Designing a minibinder against a SnoaL-like polyketide cyclase

The binder covers a largely nonpolar surface on its target, a SnoaL-like polyketide cyclase from Actinomycetota. A proline-rich loop lies between helical segments that offer methionine, leucine and valine side chains. A neighbouring strand adds a phenylalanine and a glutamine, and two arginines bring positive charge to the site.

Target sequence: MSDMGSGDRLDFDRTIHPDAINREAATEPSACRGRGPAAFWASAQWLRSAFPQVRHEVNHVVTESDLVVIHATMSGTHEGPFVLYGPDGEVRQAFAPTHKRFAVDQTHWFRMAQGLVVEHWASRDDMGMAEQLGWVPPSPMYLVRCARARRRAAAESRAQRDR

The starting binder has 71 residues and meets this surface with two helices and the loop after them.

Starting sequence: MDPMTAYVNQFIKREARKALRKAKKTGSKKEVEKTKKFFLFQYLLFLDVFVPDPELAKELLKEFKELLAKY

Backbone model:
């Protein structure tokens, strides 16, 4: 089973098909939306930018034909900004770090071919995660912090593109 | 509109109604106006953080101003 929440880059090259699609990357950085191990690696690094010690604890593994379905608990601490991106790669939203811990269950679906991941999608508890992280209901002060975080992330994104 | 944004939108509307009813019971027009300004500011922040679509944000702001106008 591939560990999509951790591991080094060589593990991704060995488990992810060069043409693999991550269907969950639509709100992630543009680098996460390509095909293959590099895109999956970029998604893992993006997640760690908000939750540096993120963990996935596998609870159940179910297989059927070419599908591997993993029920796991994702946990971590909100130590960096959680940044979401629009279709053109622009920063769209940011949630300032709250330093709260979270633990939510997720179900990850992997389509396999010849022992490699060729497709990934997930069912997530995003509202439960948002509640645990203190995003909802937001205080007025937290809203100000998020607005500032978004402006900072957008400025950093522009600086990278200008290089 | 995604479920998280919808939840926060309804939450702020409920808090605003609650606070405005309380302010109105004081009989102070100043207290009602202060409360309206506070919640308008909070709502503008909510739109900035949660509603990147400018057309949806305009519709939501109009509806929120109509809510405030009832008090």
């Amino acid at each position: 089973m591939s560990d999509m929440g951790s591991g080094d880059r060589l593990d991704f090259d060995r488990t992810i098909h060069p043409d693999a699609i991550n269907r969950e990357a639509a709100t992630e950085p543009s680098a996460c939306r390509g095909r293959g191990p590099a895109a999956f690696w970029a998604s893992a690094q993006w997640l760690r930018s908000a939750f540096p010690q993120v963990r996935h604890e596998v609870n159940h593994v179910v297989t059927e034909s070419d599908l591997v379905v993993i029920h796991a608990t994702m946990s971590g601490t909100h130590e960096g900004p959680f940044v979401l991106y629009g279709p053109d790669g622009e920063v769209r939203q940011a949630f300032a770090p709250t330093h709260k811990r979270f633990a939510v269950d997720q179900t990850h679906w992997f389509r396999m071919a010849q022992g490699l991941v060729v497709e990934h999608w997930a069912s997530r508890d995003d509202m439960g995660m948002a509640e645990q992280l203190g995003w909802v209901p937001p205080s007025p002060m937290y809203l100000v912090r998020c607005a500032r975080a978004r402006r900072r992330a957008a400025a950093e994104s522009r600086a990278q593109r200008d290089r | 509109m995604d479920p998280m944004t919808a939840y926060v939108n309804q939450f702020i509307k409920r808090e605003a109604r609650k606070a405005l009813r309380k302010a109105k019971k004081t009989g102070s027009k100043k207290e009602v106006e202060k409360t309206k300004k506070f919640f308008l500011f909070q709502y503008l922040l909510f739109l900035d953080v949660f509603v990147p679509d400018p057309e949806l944000a305009k519709e939501l702001l109009k509806e929120f101003k109509e809510l405030l106008a009832k008090y």

All structures and changes in binding described here come from computation, and none has been measured in a laboratory. Each variant is made from, and compared with, the best binder so far, called the incumbent.

1. What does p.Val8Leu, a longer side chain in the binder's first helix, do? Result: The variant scores far below the starting design, which remains the incumbent. Val8 rests against the target's Val136 and Pro138, whereas leucine keeps only Pro138. New contacts form nearby, but the binder's Asp48 loses its salt bridge to target Arg150, and its Val49 leaves target Leu143. The extra bulk may shift how the whole binder sits.

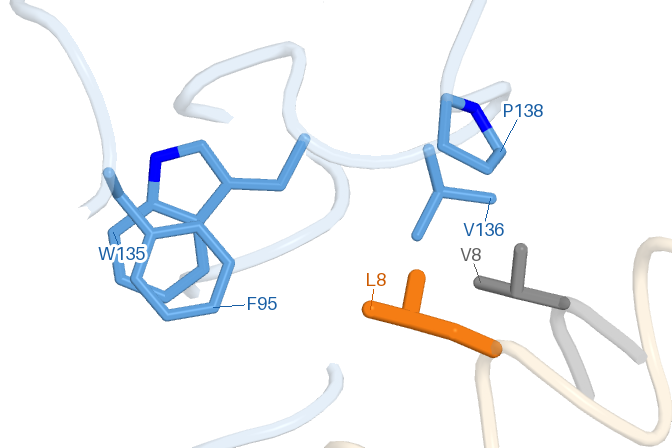
The p.Val8Leu edit, with the old side chain in gray, the new one in orange, and target Phe95, Trp135, Val136 and Pro138 in blue. Only one of the repeated predictions is pictured each time, with dashes for its possible hydrogen bonds; a bond that most other predictions lack is treated as absent in the text.

2. How about p.Val8Thr/p.Phe11Tyr, which puts two hydroxyl groups on that helix? Result: This is a better predicted binder and becomes the incumbent. Threonine, about the size of valine, keeps target Pro138 but gives up Val136, while Tyr11 lies on target Pro137 as phenylalanine did. The binder's Tyr7 now also reaches that proline, and its Met4 meets target Trp135. Fuller coverage of the loop may help, though neither edit can take the credit alone.

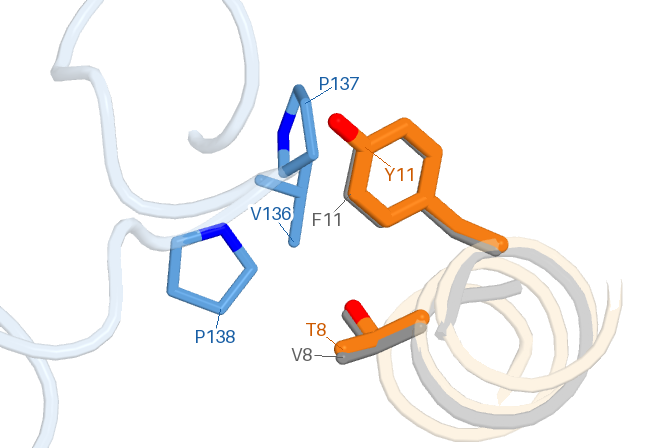
The p.Val8Thr/p.Phe11Tyr edits beside target Val136, Pro137 and Pro138.

3. What follows from p.Tyr11Gln, which trades a ring for a flexible amide? Result: The edit is predicted to weaken binding, so Tyr11 stays. Glutamine finds no lasting partner, and the binder's Tyr7 also loses target Pro137. Aromatic faces stack well on proline rings, and that pairing is probably what goes missing.

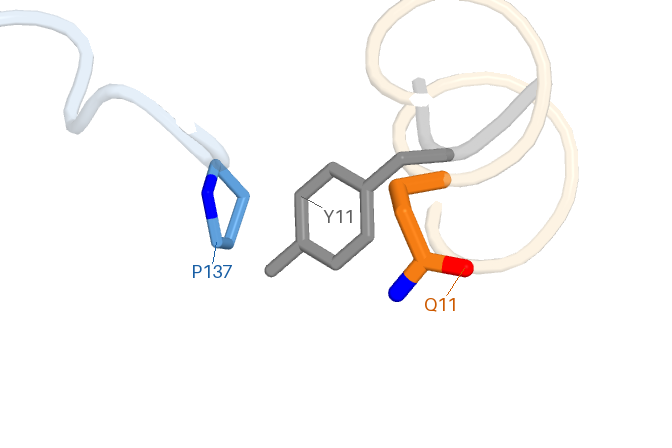
The p.Tyr11Gln edit beside target Pro137.

4. In the loop after the binder's second helix, what comes of p.Pro52Phe? Result: The variant scores above the incumbent and replaces it. Proline touches the target's Arg92 and Gln93, while phenylalanine here touches only Arg92, and binder Met4 loses target Trp135. The gain may lie in the kind of contact, since an aromatic ring can pair favorably with arginine's flat, charged end.

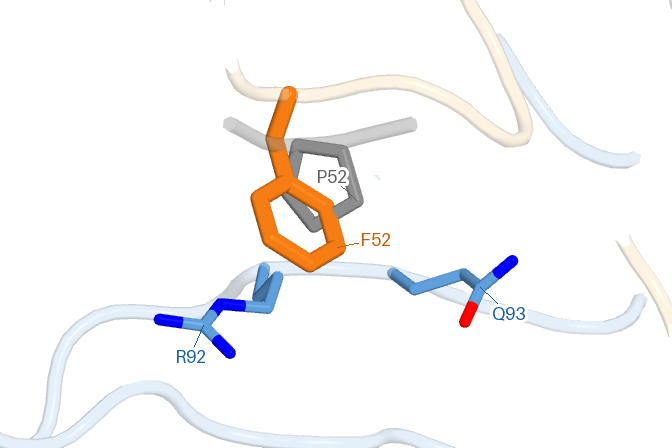
The p.Pro52Phe edit with target Arg92 and Gln93.

5. How does a negative charge fare there, with p.Phe52Glu? Result: It makes a poorer predicted binder, and Phe52 is kept. Glutamate still lies against target Arg92 and adds a salt bridge to it. One possible reading is that an ion pair competing with water is worth less here than a ring.

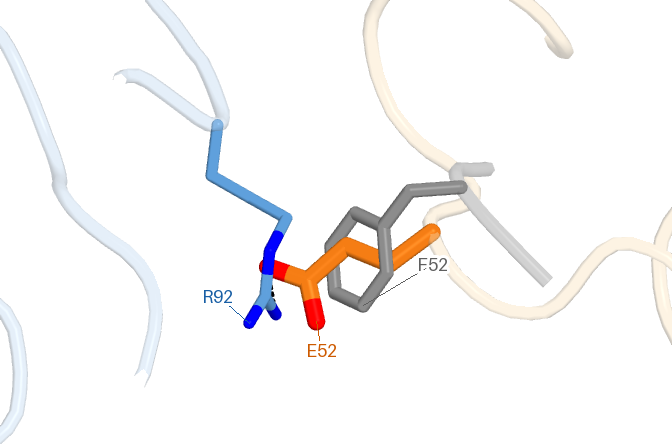
The p.Phe52Glu edit with target Arg92.

6. And a small, neutral side chain, with p.Phe52Ala? Result: This variant scores below the incumbent and is set aside. Alanine also touches target Arg92, so contact alone does not explain the difference. A methyl group presumably covers much less of the arginine than a ring does.

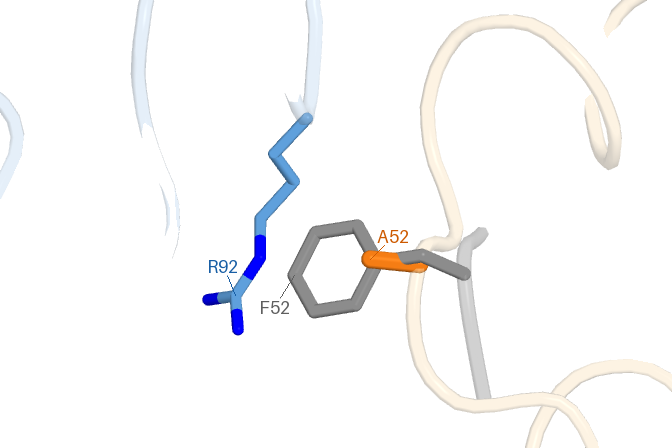
The p.Phe52Ala edit next to target Arg92.

7. At the end of the second helix, what is the effect of p.Phe50Tyr? Result: The added hydroxyl is predicted to weaken binding greatly, and Phe50 stays. Phenylalanine nestles among the target's Phe95, Val136, Pro138 and Leu143. Tyrosine gains a hydrogen bond to the backbone of target Trp135 but loses Val136, and binder Tyr7 parts from target Met127. This nonpolar pocket seems to accept the hydroxyl only at the expense of packing.

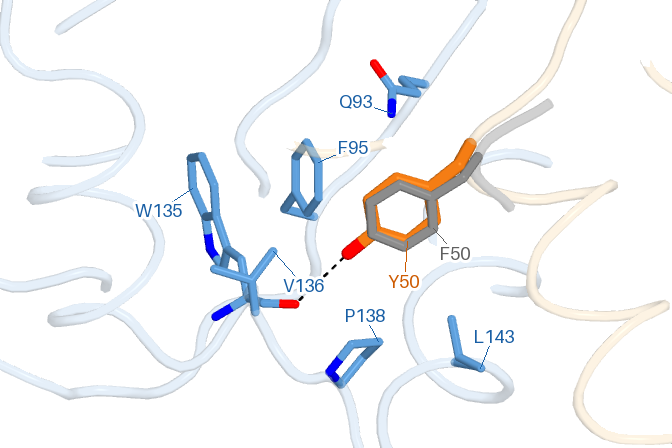
The p.Phe50Tyr edit among target Phe95, Trp135, Val136, Pro138 and Leu143.

8. What if two nonpolar side chains on that helix grow, as in p.Leu45Phe/p.Phe50Trp? Result: The variant is a much poorer predicted binder and is dropped. Phe45 keeps the target's Leu143 and Val144 and adds Ala147, but Trp50 loses target Pro138 and Leu143. The binder's Val49 and Tyr7 also lose target Leu143 and Met127, respectively. Crowding is plausible, although the two edits cannot be judged separately.

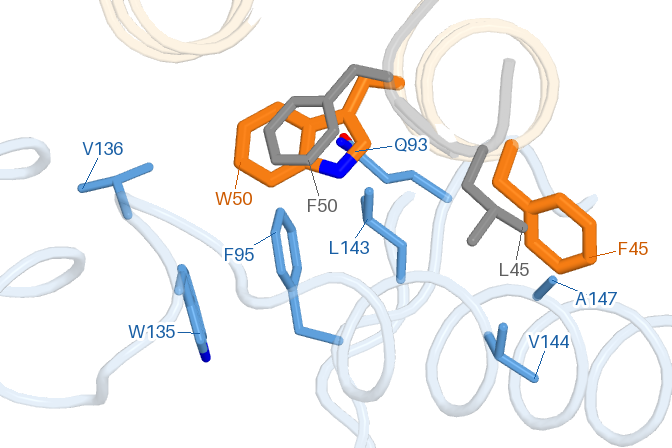
The p.Leu45Phe/p.Phe50Trp edits with target Phe95, Val136, Leu143, Val144 and Ala147.

9. What if two shrink, as in p.Phe46Val/p.Phe50Val? Result: The pair scores far below the incumbent, which stands. Val46 meets target Leu143, which Phe46 only grazes, but Val50 loses all the pocket contacts and makes just a backbone hydrogen bond to target Gln93. Binder Phe52 picks up target Thr27 and Tyr85 while binder Leu45 leaves target Val144. This suggests a binder shifted around an emptied pocket, though either edit may contribute.

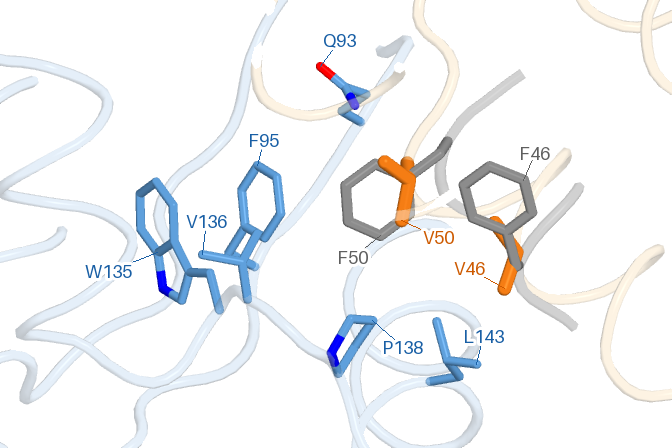
The p.Phe46Val/p.Phe50Val edits with target Gln93, Phe95, Val136, Pro138 and Leu143.

10. Back on the first helix, how does the nonpolar, branched side chain of p.Tyr11Leu perform? Result: Predicted binding is much weaker, and the edit is discarded. Leucine still touches target Pro137, but binder Tyr7 no longer does, and binder Met4 loses target Ala130. Being hydrophobic is apparently not enough at this position.

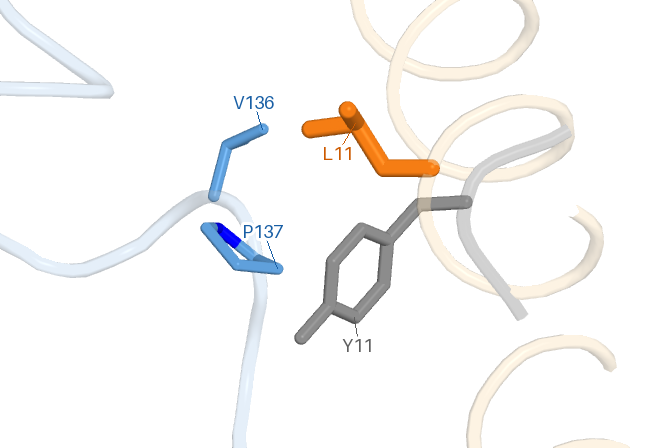
The p.Tyr11Leu edit beside target Val136 and Pro137.

11. What about p.Tyr11Ser, which carries a hydroxyl on a short side chain? Result: It scores far below the incumbent, so tyrosine remains. Serine hardly reaches target Pro137, and binder Tyr7 again loses that proline. All three replacements point to a need for the ring, though the contacts do not explain why glutamine costs least.

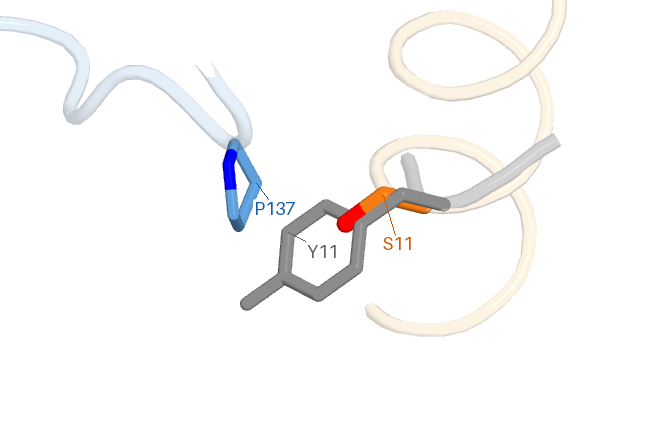
The p.Tyr11Ser edit next to target Pro137.

12. On the second helix, what happens with p.Gln42Tyr? Result: The edit is predicted to strengthen binding and is carried forward in a new incumbent. Glutamine touches only target Pro140. Tyrosine keeps that contact, adds target Leu143 and forms a hydrogen bond to the backbone of target Pro138. Both parts of the side chain appear useful, with the ring covering nonpolar surface and the hydroxyl finding a polar partner.

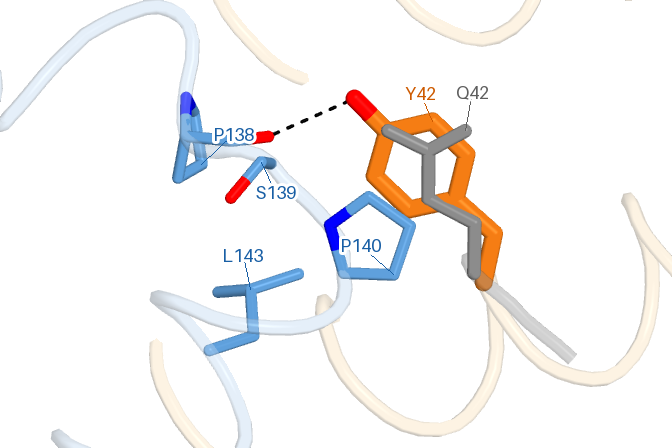
The p.Gln42Tyr edit with target Pro138, Ser139, Pro140 and Leu143.

13. Where does p.Tyr42Gln/p.Phe50Asn, with amides in place of two rings, leave the design? Result: It is a far poorer predicted binder, and both rings are retained. Gln42 falls back to target Pro140 alone. Asn50 trades the nonpolar pocket for a hydrogen bond to target Gln93, while binder Val49 loses its backbone bond to that residue. Undoing the previous gain probably explains part of the drop, and the vacated pocket the rest.

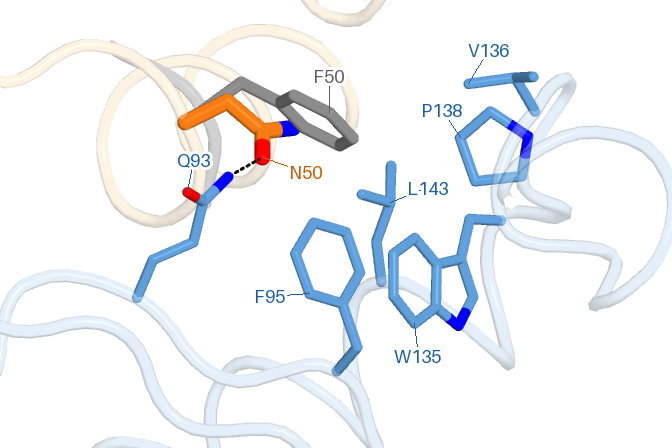
The p.Phe50Asn edit among target Gln93, Phe95, Pro138 and Leu143.

14. Near the binder's amino terminus, what does p.Pro3Ile bring? Result: The variant scores about level with the incumbent, which keeps its place. Isoleucine settles against target Met127, which proline only brushes. An added contact, then, need not improve predicted binding.

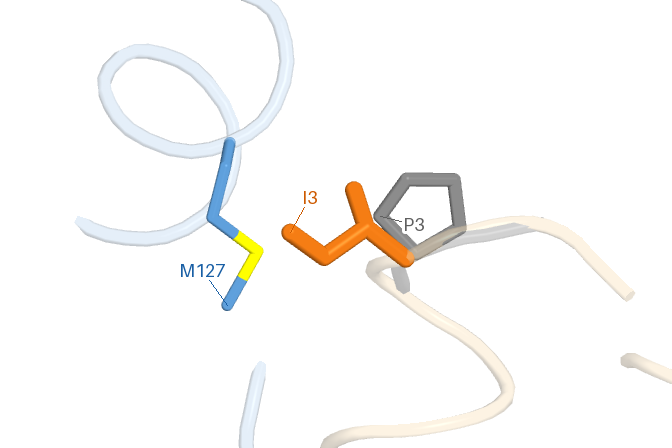
The p.Pro3Ile edit beside target Met127.

15. How does p.Asp48Arg/p.Val49Trp, a reversed charge and a larger neighbour on the second helix, turn out? Result: Together the edits are predicted to weaken binding sharply, and neither is kept. Asp48 holds target Arg150 through a salt bridge and a backbone hydrogen bond, whereas Arg48 has no stable contact, plausibly because like charges repel. Trp49 touches more of the target than valine but loses the backbone hydrogen bond to target Gln93. Either loss could matter.

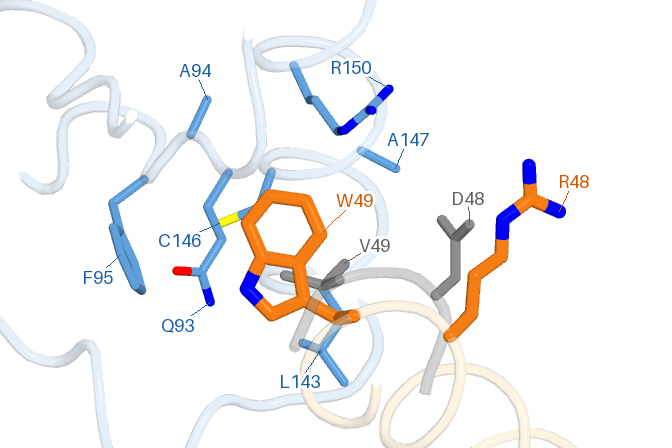
The p.Asp48Arg/p.Val49Trp edits with target Gln93, Ala94, Leu143, Cys146, Ala147 and Arg150.

16. What do a larger ring and an acid do together in p.Phe50Trp/p.Phe52Asp? Result: The variant scores below the incumbent and is not adopted. Trp50 keeps the pocket contacts and adds target Trp135 and Val136, while Asp52 swaps packing against target Arg92 and Gln93 for a salt bridge to the arginine. Binder Val49 loses target Cys146 and its backbone bond to Gln93. Tryptophan may displace its neighbour, but the earlier glutamate variant suggests that the acid could also be responsible.

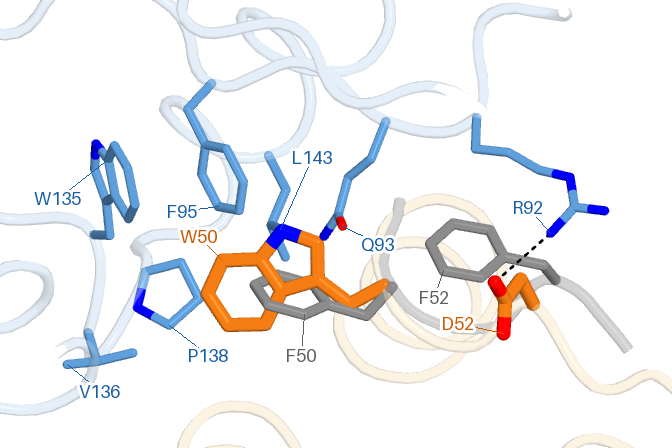
The p.Phe50Trp/p.Phe52Asp edits with target Arg92, Gln93, Phe95, Trp135, Val136 and Leu143.

17. What is the effect of p.Asp48Ile, which makes a charged position nonpolar? Result: This is a much poorer predicted binder, so Asp48 stays. Isoleucine scarcely meets target Arg150, and both the salt bridge and the backbone hydrogen bond disappear. Because this edit comes alone, it is more direct evidence that the polar pairing matters.

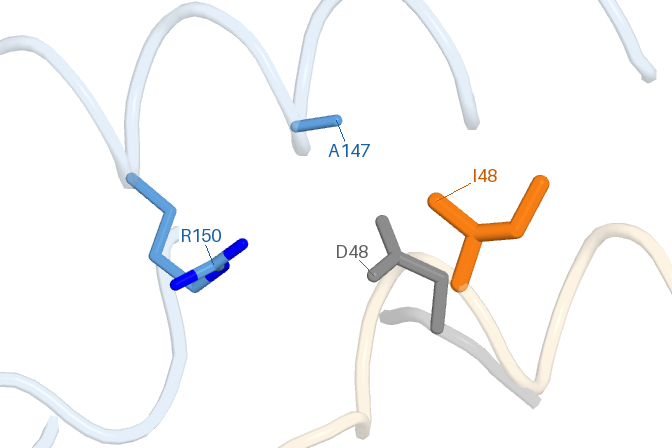
The p.Asp48Ile edit beside target Ala147 and Arg150.

18. How does a smaller, more polar ring do in the binder's loop, with p.Phe52His? Result: Predicted binding is essentially unchanged, and the incumbent keeps Phe52. Histidine lies against the target's Arg92 and Gln93, just as phenylalanine now does. Since proline, alanine and glutamate all score below phenylalanine, a flat aromatic ring seems to be the useful feature.

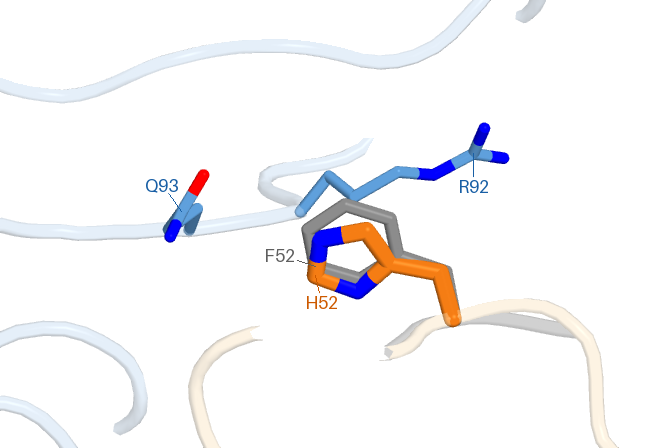
The p.Phe52His edit next to target Arg92 and Gln93.

The best design overall is variant 12, which carries p.Val8Thr/p.Phe11Tyr/p.Gln42Tyr/p.Pro52Phe. It is a far better predicted binder than the starting design, and its interface is modelled with confidence.

Final sequence: MDPMTAYTNQYIKREARKALRKAKKTGSKKEVEKTKKFFLFYYLLFLDVFVFDPELAKELLKEFKELLAKY

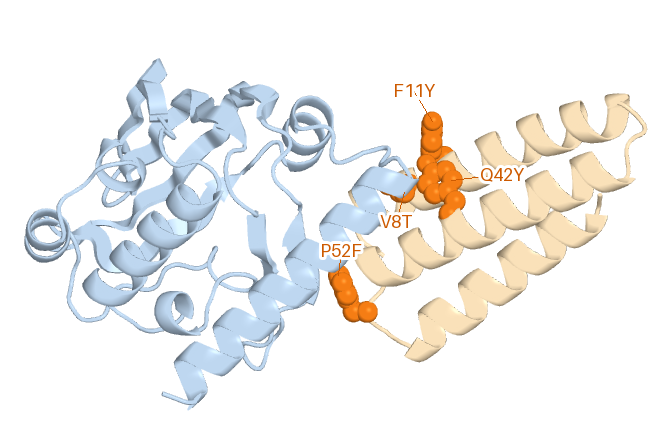
The whole final complex, with the target in pale blue, the binder in pale orange and the side chains that differ from the start as orange spheres.

So what does this target want from a binder? The predictions favor aromatic rings on its prolines: binder Tyr7 and Tyr11 on target Pro137, and binder Phe38 and Tyr42 on target Pro140, with Tyr42 also bonding to the loop's backbone. The binder's Leu45 and Val49 cover the target helix around Leu143, and its Phe50 fills the nonpolar pocket beside target Phe95. The target's two arginines favor different partners, aspartate at binder position 48 for Arg150 and phenylalanine or histidine at position 52 for Arg92.

The predictions also favor keeping binder position 8 compact, and they argue against removing the ring at 11 or 52 or the acid at 48. Position 50 is best left as phenylalanine, since every variant that changes it scores lower, although only tyrosine is tested alone. On this surface, a new hydrogen bond or salt bridge does not appear to repay the loss of a well-seated ring.